Designing an antibody against a Bradyrhizobium antidote protein

The target was a putative addiction module antidote protein from Bradyrhizobium. Its site was a largely helical surface where acidic and basic side chains lay side by side, bordered by nonpolar patches and loops.

Target sequence: MTKADRPVTPAQLANHLNSAFASAEPHVISQAIGKALGEFNISEMARETGLARQSIYRAFQTQTQLPNFTTVLTVLTAMGLQFKVTPKRRPSKKSNPASGLA

Starting antibody Fv: VH: EVQLVESGGGLVKPGGSLRLSCAASGFTISDGFMHWVRQTPEKRLEWVATITARLGRTYFPDSVKGRFTISRDNAKNSLYLQMNSLRAEDTAVYYCARSGFSEGFPSGHGMAVWGQGTTVTVSS VL: DIVMTQTPLSLSVTPGQPASISCKSSQRLGGPGFPSDLNWYLQKPGQSPQLLIYYASKRASGVPDRFSGSGSGTDFTLKISRVEAEDVGVYYCMQEEKHPITFGGGTKVEIK

Predicted complex (target, then binder):
């Protein structure tokens, strides 16, 4: 029994995906979902989501096509995850009222 | 310890009904796919029903579709198989099984947890 | 339906010797870079089935490394490098790739 035999927790899964979403790069996000799908059976994911197995494969395993948002939402929901939107923290307060003349 | 325990088997006449139960312990039943698989007297294994983890979609082979329903009660951590219009060929040991491992994570690689089985005999 | 055909139907093995079981599917499982959803189970006498191998070649948790699975497409093999007394029972392959889920007819392994 190795470290690889321990199941990934839902919190670890969410952290992995949130890091990918923070990149704002669609291919990075799809790749991260594809890696996360390694914790799932793809045939079972297809049954859970109602998506064709080949559609999941093309979107996340081979990445020959970026998935539409409905596909991403449906797969993440089937993983037991949900989105929330938070404001991106402003990195600097040096944007002052004079800058705001802009 | 992770465990599945079936109950509700028995002798029933053709055309009758029976409800099987499967109590899960050591894991949350809705964290994985749950299945019913039966073993005939000839020792063949036959898949009977599946309920998916999150959305609860159900699937059946044509041999039982329309006669059997699968459900779960997450509060009781239990899985059920309602069998109606029973036939002699439904005679088998019925197992419940879970895909993946327990411990509250969605893993789905094969049927990794099985109960001990409950016997259903359909005979005049 | 995908028919799963196992050979041999039974196998008598001297302790410590290797064993090999074949499972053929009537349709291709998996694809290029796409794993075959083919599982192997052992049912020991008086017990329920237990998972040995998933995705054709991945050992389930707690399964000794003397068990190995291989194959792709329609041809799959389970190997036991050194058969032990506790390995006696009936071995089943199963595909979960397409519904209905189907099992092979079983291969009985016994010690001679």
């Amino acid at each position: 029994m190795t470290k690889a035999d321990r199941p990934v927790t839902p919190a670890q899964l969410a952290n992995h995906l949130n890091s990918a979403f923070a990149s704002a790069e669609p291919h990075v996000i799809s790749q991260a979902i594809g890696k996360a799908l390694g914790e799932f059976n793809i045939s079972e994911m297809a049954r859970e989501t109602g998506l064709a197995r080949q559609s999941i494969y093309r979107a996340f395993q081979t990445q020959t096509q970026l998935p539409n948002f409905t596909t991403v939402l449906t797969v993440l929901t089937a993983m037991g995850l949900q989105f929330k939107v938070t404001p991106k923290r402003r990195p600097s307060k040096k944007s002052n009222p004079a800058s705001g003349l802009a | 310890e992770v465990q599945l325990v079936e109950s509700g088997g028995g002798l029933v006449k053709p055309g009758g009904s029976l409800r099987l139960s499967c109590a899960a312990s050591g894991f949350t039943i809705s964290d994985g796919f749950m299945h019913w698989v039966r073993q005939t007297p000839e020792k063949r294994l036959e898949w009977v029903a599946t309920i998916t983890a999150r959305l609860g979609r159900t699937y059946f082979p044509d041999s039982v579709k329309g006669r059997f329903t699968i459900s779960r009660d997450n509060a009781k951590n239990s899985l059920y198989l309602q069998m109606n219009s029973l036939r002699a060929e439904d005679t088998a040991v019925y197992y419940c099984a879970r895909s993946g491992f327990s411990e509250g994570f969605p893993s789905g690689h094969g049927m990794a947890v099985w109960g001990q089985g409950t016997t259903v005999t359909v005979s005049s | 339906d995908i028919v799963m055909t196992q050979t041999p139907l039974s196998l008598s093995v001297t302790p410590g010797q290797p064993a090999s079981i074949s499972c053929k599917s009537s349709q291709r499982l998996g694809g290029p870079g796409f794993p075959s959803d083919l599982n192997w189970y052992l049912q020991k006498p008086g017990q329920s089935p237990q998972l040995l191998i998933y995705y054709a070649s991945k050992r389930a948790s707690g399964v000794p490394d003397r068990f190995s699975g291989s194959g792709s497409g329609t041809d799959f093999t389970l190997k036991i490098s050194r058969v032990e007394a506790e390995d006696v029972g009936v071995y089943y392959c199963m595909q979960e790739e397409k519904h209905p889920i189907t099992f092979g007819g079983g291969t009985k392994v016994e010690i001679k």

All structures were predicted, and every statement about binding came from a computed assessment of their interfaces, with nothing measured. The prefixes H: and L: mark the antibody's heavy and light chains, target residues carry no prefix, and numbering runs sequentially along each chain. Each variant was built on and compared with the current lead, initially the starting design.

The first variant changed H:Arg54 to Tyr in CDR-H2. The arginine lay against Glu48 and Ala78, hydrogen bonding to Glu48 through its backbone and to the Ala78 backbone through its side chain. Judged against the current lead, the predicted hold was looser. No reliable pose emerged to explain why.

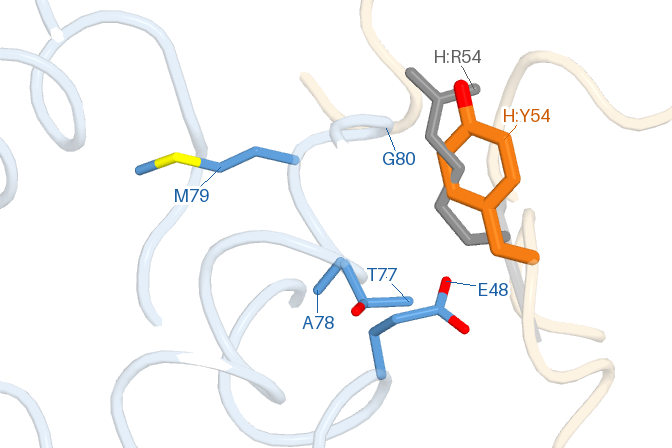
H:Arg54 to Tyr near Glu48 and Ala78, with the old side chain gray, the new one orange and target residues blue. The close-ups each come from a single predicted structure, whose polar contacts are dashed; the discussion ignores those that don't recur across predictions.

The next variant combined H:Arg54 to Gly with H:Tyr59 to Leu. The tyrosine, also in CDR-H2, rested against Arg47 and bonded to its backbone. Modelled binding moved sharply downward. The pose was uncertain, and although both edits removed contacting side chains, neither could be singled out.

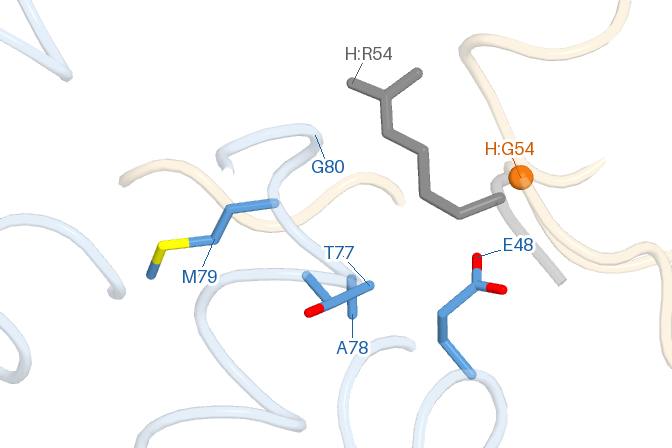
H:Arg54 to Gly near Glu48 and Ala78, with the variant laid onto the earlier pose.

L:Pro32 to Gly in CDR-L1 was paired with L:Tyr55 to Arg in CDR-L2. The proline's backbone bonded to Tyr57, and the tyrosine bonded to the Ile42 backbone. The pair yielded a binder predicted to equal the current lead. Glycine only grazed Gln54 and Tyr57, while arginine bonded to the Gly38 backbone, perhaps replacing one polar anchor with another.

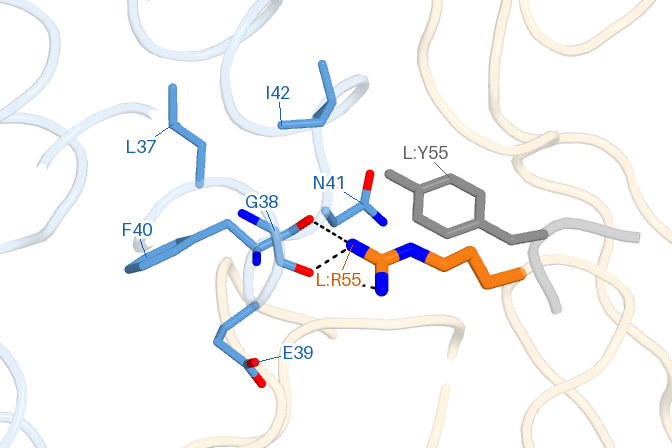
L:Tyr55 to Arg beside the target stretch from Leu37 to Ile42.

H:Arg54 to Lys placed a different cation at the contact with Glu48 and Ala78. According to the prediction, this made the binder much worse at holding the target. No dependable pose was available, but positive charge alone was apparently insufficient here.

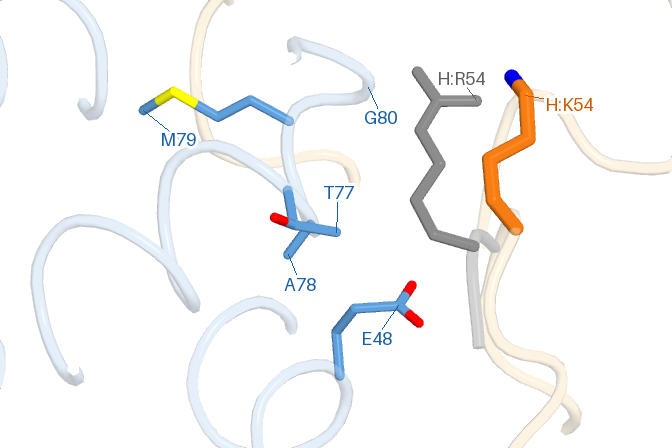
H:Arg54 to Lys near Glu48 and Ala78, with the variant laid onto the earlier pose.

H:Gly56 to Ala added a methyl group to a CDR-H2 residue that only brushed Glu48. The edit was computed to be binding-neutral. Alanine made no lasting target contact, which suggested a peripheral position.

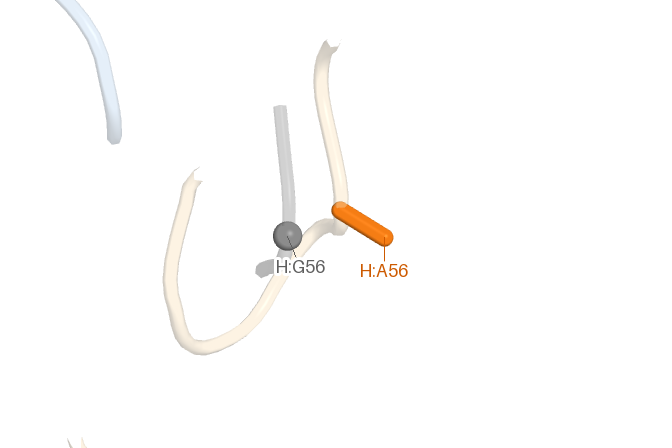
H:Gly56 to Ala, with no target residue close enough to be drawn.

H:Leu55 to Lys altered a CDR-H2 residue that leaned on Glu48 and bonded to it through the backbone. The predicted hold was neither firmer nor looser. Lysine lost the packing, and H:Thr52 lost its bond to Glu48, but the backbone bond survived and may have mattered more than the side chain.

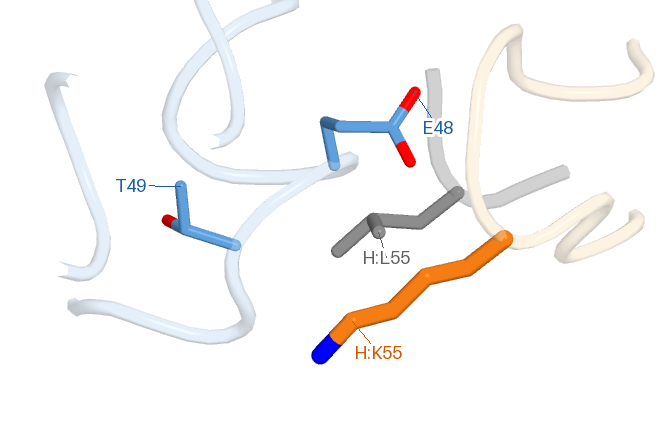
H:Leu55 to Lys beside Glu48 and Thr49.

L:Tyr55 to Phe removed the hydroxyl that bonded to the Ile42 backbone. Per the model, binding moved downward. The pose shifted, and phenylalanine settled against Asn41. Since arginine had been tolerated in a paired edit, this position probably preferred a side chain able to donate a hydrogen bond.

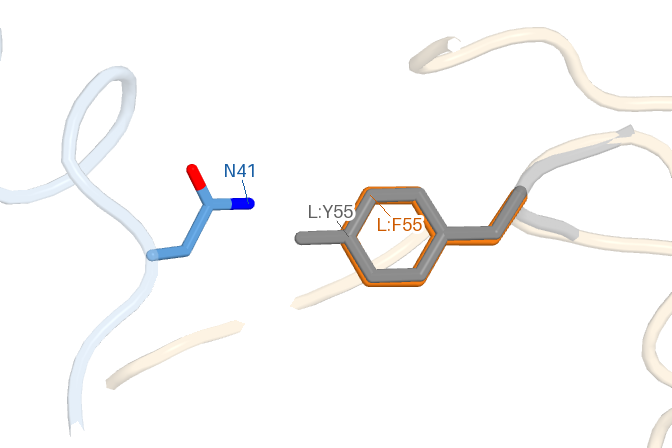
L:Tyr55 to Phe beside Asn41, with the old binder laid onto the new pose.

H:Arg54 to Asn put a short amide where arginine had spanned Glu48 and Ala78. It yielded a binder predicted to be looser. The pose was again unresolved, so insufficient reach was only a possible reason.

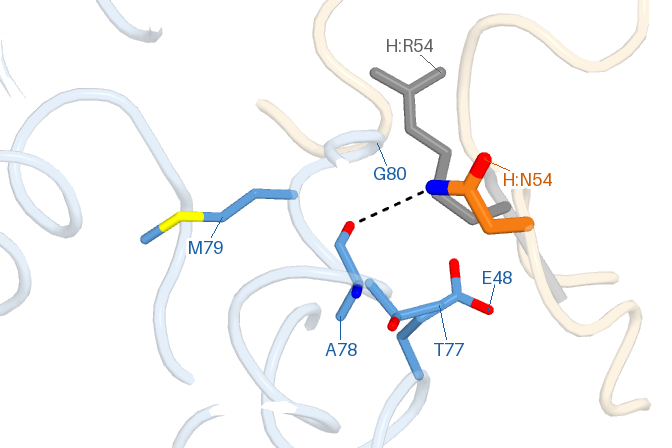
H:Arg54 to Asn near Glu48 and Ala78.

H:His109 to Ser replaced a CDR-H3 ring that bonded to the Gly38 backbone and lay against Phe40. The prediction made this binder worse at holding the target. Its contacts could not be assigned reliably, though serine may have been too small to fill both roles.

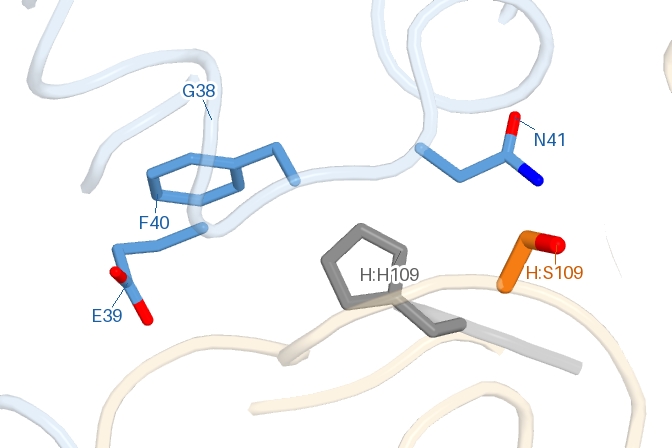
H:His109 to Ser near Gly38, Phe40 and Asn41.

L:His99 to Asp changed a CDR-L3 residue that touched and hydrogen bonded to Arg47. The edit was a predicted gain for binding. Aspartate formed a salt bridge with Arg47, and its negative charge probably suited the guanidinium group better than a mostly neutral histidine had. This variant became the current lead.

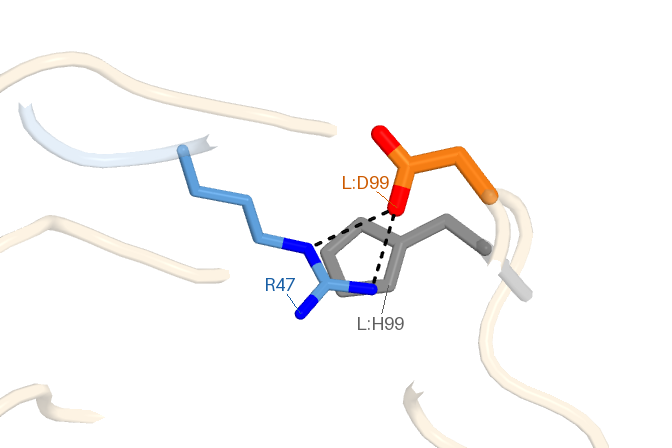
L:His99 to Asp beside Arg47.

L:Glu96 to Asn, also in CDR-L3, replaced an acid that sat near Glu44 and bonded to Arg47 through its backbone. Against the current lead, the predicted hold was firmer. Asparagine kept that bond, added a backbone bond to Ser43 and engaged Arg47 with its side chain. The neutral amide probably relieved repulsion from Glu44 while remaining a useful polar partner. The edit was carried forward with L:Asp99.

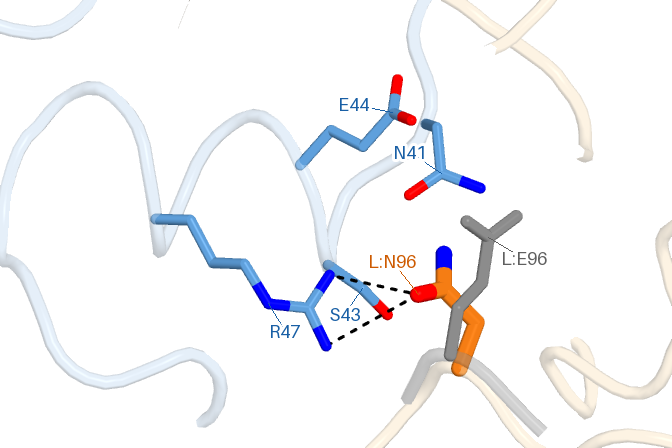
L:Glu96 to Asn among Ser43, Glu44 and Arg47.

H:Tyr59 to Gly was combined with L:Phe34 to Tyr. The former residue contacted Arg47, and the latter, in CDR-L1, lay against Gln54 and Tyr57. Modelled binding moved neither up nor down. Glycine made no stable contact, while the new tyrosine met Arg53 and Tyr57. Either H:Tyr59 was dispensable in this background or the other edit offset its loss.

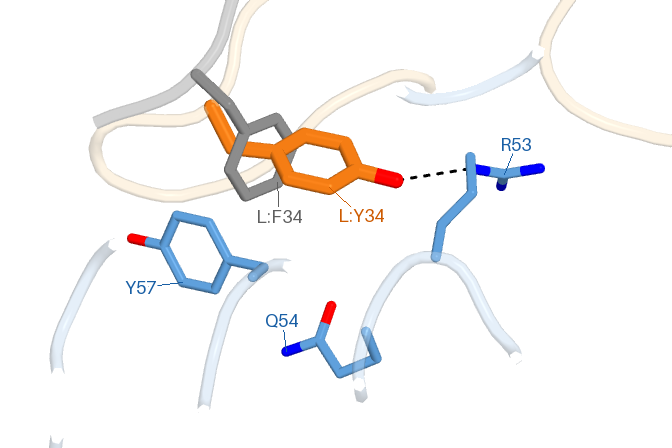
L:Phe34 to Tyr near Arg53, Gln54 and Tyr57.

L:Pro32 to Tyr enlarged a residue that by then had no persistent target contact. It yielded a binder predicted to match the current lead. Tyrosine bonded to Gln54 and rested against both Gln54 and Tyr57, but bonds from H:Arg54 and L:Tyr55 to the target backbone disappeared, possibly cancelling the benefit.

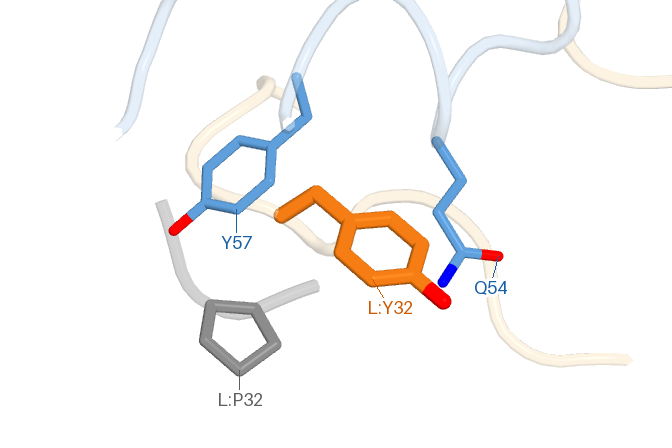
L:Pro32 to Tyr near Gln54 and Tyr57, with the old binder laid onto the new pose.

H:Arg54 to Tyr was next paired with L:Phe34 to Met. The arginine then touched Glu48, Ala78 and Gly80, and the phenylalanine touched Gln54 and Tyr57. According to the prediction, the pair made the binder better at holding the target, and both edits entered the current lead. Tyrosine kept the backbone bond to Glu48 and extended the packing to Met79, while methionine retained the phenylalanine's partners. In CDR-H3, H:Phe101 gained contact with Val8, Thr9 and Pro10.

Broader packing was a plausible cause, but neither edit could take sole credit. The same tyrosine had lowered predicted binding in the starting design, so its effect may have depended on L:Met34 or on the edited CDR-L3.

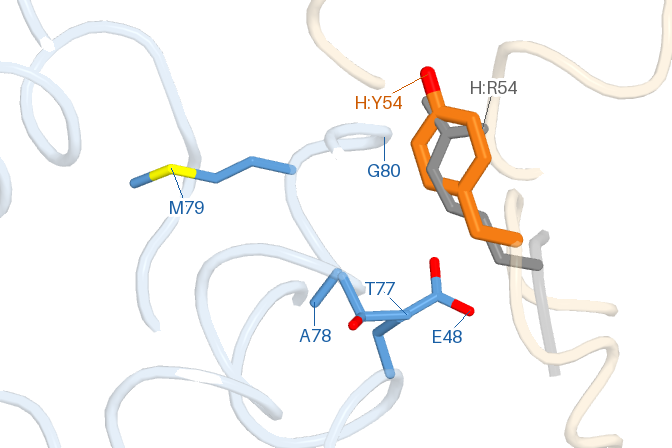
H:Arg54 to Tyr near Glu48, Ala78, Met79 and Gly80.

H:Tyr54 to Phe removed the hydroxyl from the ring lying against Glu48, Ala78, Met79 and Gly80. This was a predicted loss for binding. Phenylalanine kept all those partners, so the local contacts did not explain the result, although CDR-H3 lost contact at Glu39 and Pro7.

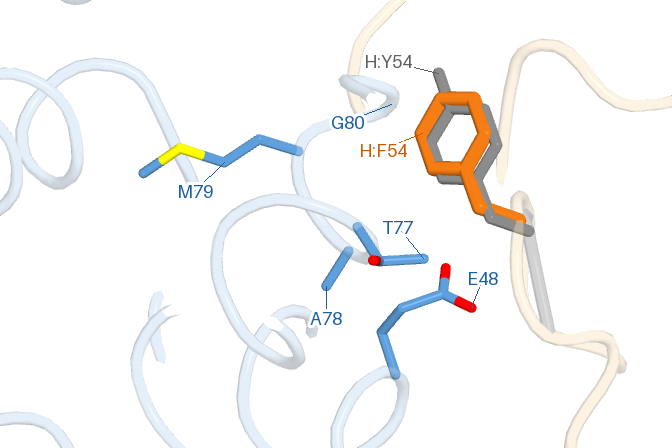
H:Tyr54 to Phe near Glu48, Ala78, Met79 and Gly80.

H:Glu103 to Gly in CDR-H3 accompanied L:Gly33 to Ser in CDR-L1. The glutamate rested on Pro10, and the glycine scarcely reached Tyr57. The predicted hold was looser than the current lead's. Serine gained packing and a backbone bond with Tyr57, but H:Gly103 only skimmed Pro7, and H:Phe101 and H:Pro106 lost contacts. Poorer CDR-H3 packing may have been responsible, though the edits were not separated.

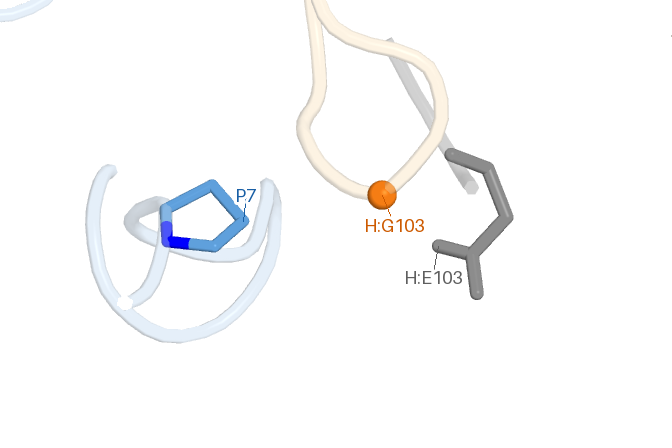
H:Glu103 to Gly near Pro7, with the old binder laid onto the new pose.

L:Gly33 to Leu introduced a branched side chain at that same faint contact with Tyr57. Per the model, binding moved downward. Leucine lay against Tyr57, but H:Tyr54 lost Met79 and H:Phe101 lost Val8 and Thr9. Both replacements of this glycine thus coincided with distant losses, suggesting that a side chain here disturbed how the antibody sat.

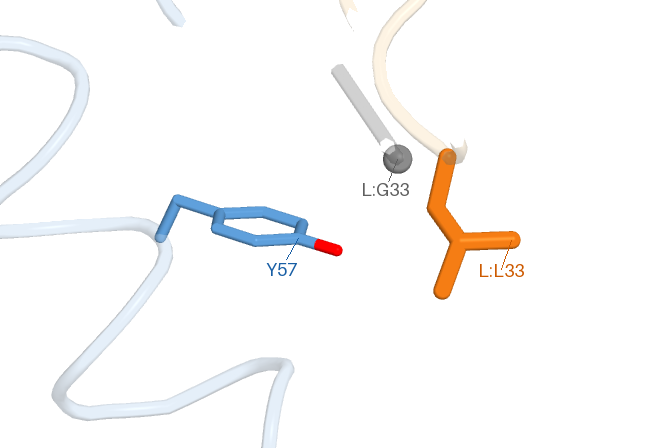
L:Gly33 to Leu beside Tyr57.

The best design overall carried L:His99 to Asp, L:Glu96 to Asn, H:Arg54 to Tyr and L:Phe34 to Met. It was predicted to bind far better than the start, with a confidently modelled interface.

Final sequence: VH: EVQLVESGGGLVKPGGSLRLSCAASGFTISDGFMHWVRQTPEKRLEWVATITAYLGRTYFPDSVKGRFTISRDNAKNSLYLQMNSLRAEDTAVYYCARSGFSEGFPSGHGMAVWGQGTTVTVSS VL: DIVMTQTPLSLSVTPGQPASISCKSSQRLGGPGMPSDLNWYLQKPGQSPQLLIYYASKRASGVPDRFSGSGSGTDFTLKISRVEAEDVGVYYCMQNEKDPITFGGGTKVEIK

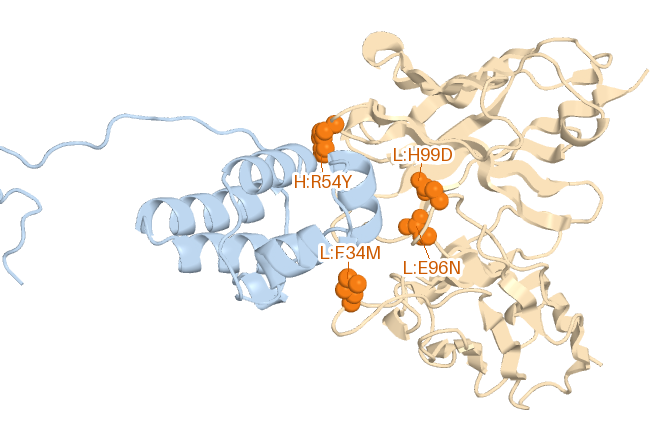
The whole final complex, with the target pale blue, the binder pale orange and side chains that differ from the start as orange spheres.

The predictions favored, most clearly, a binder matched to the charges of the target's central helix: an acid at L:99 facing Arg47, and a neutral amide at L:96 beside Glu44. Around these, CDR-H2 held Glu48 with backbone hydrogen bonds, and L:Glu97 paired with Arg53. Hydrogen bond donors at L:55 and H:109 reached the target backbone. At the margins, the favored packing came from tyrosine at H:54 together with methionine at L:34, and from H:Phe101 against Val8 through Pro10.

The predictions disfavored like charge beside Glu44, phenylalanine in place of tyrosine at H:54 or L:55, lysine or asparagine at H:54 in the starting background, serine at H:109, and added bulk at L:33. Extra contacts near Tyr57 brought no predicted advantage when others were lost elsewhere.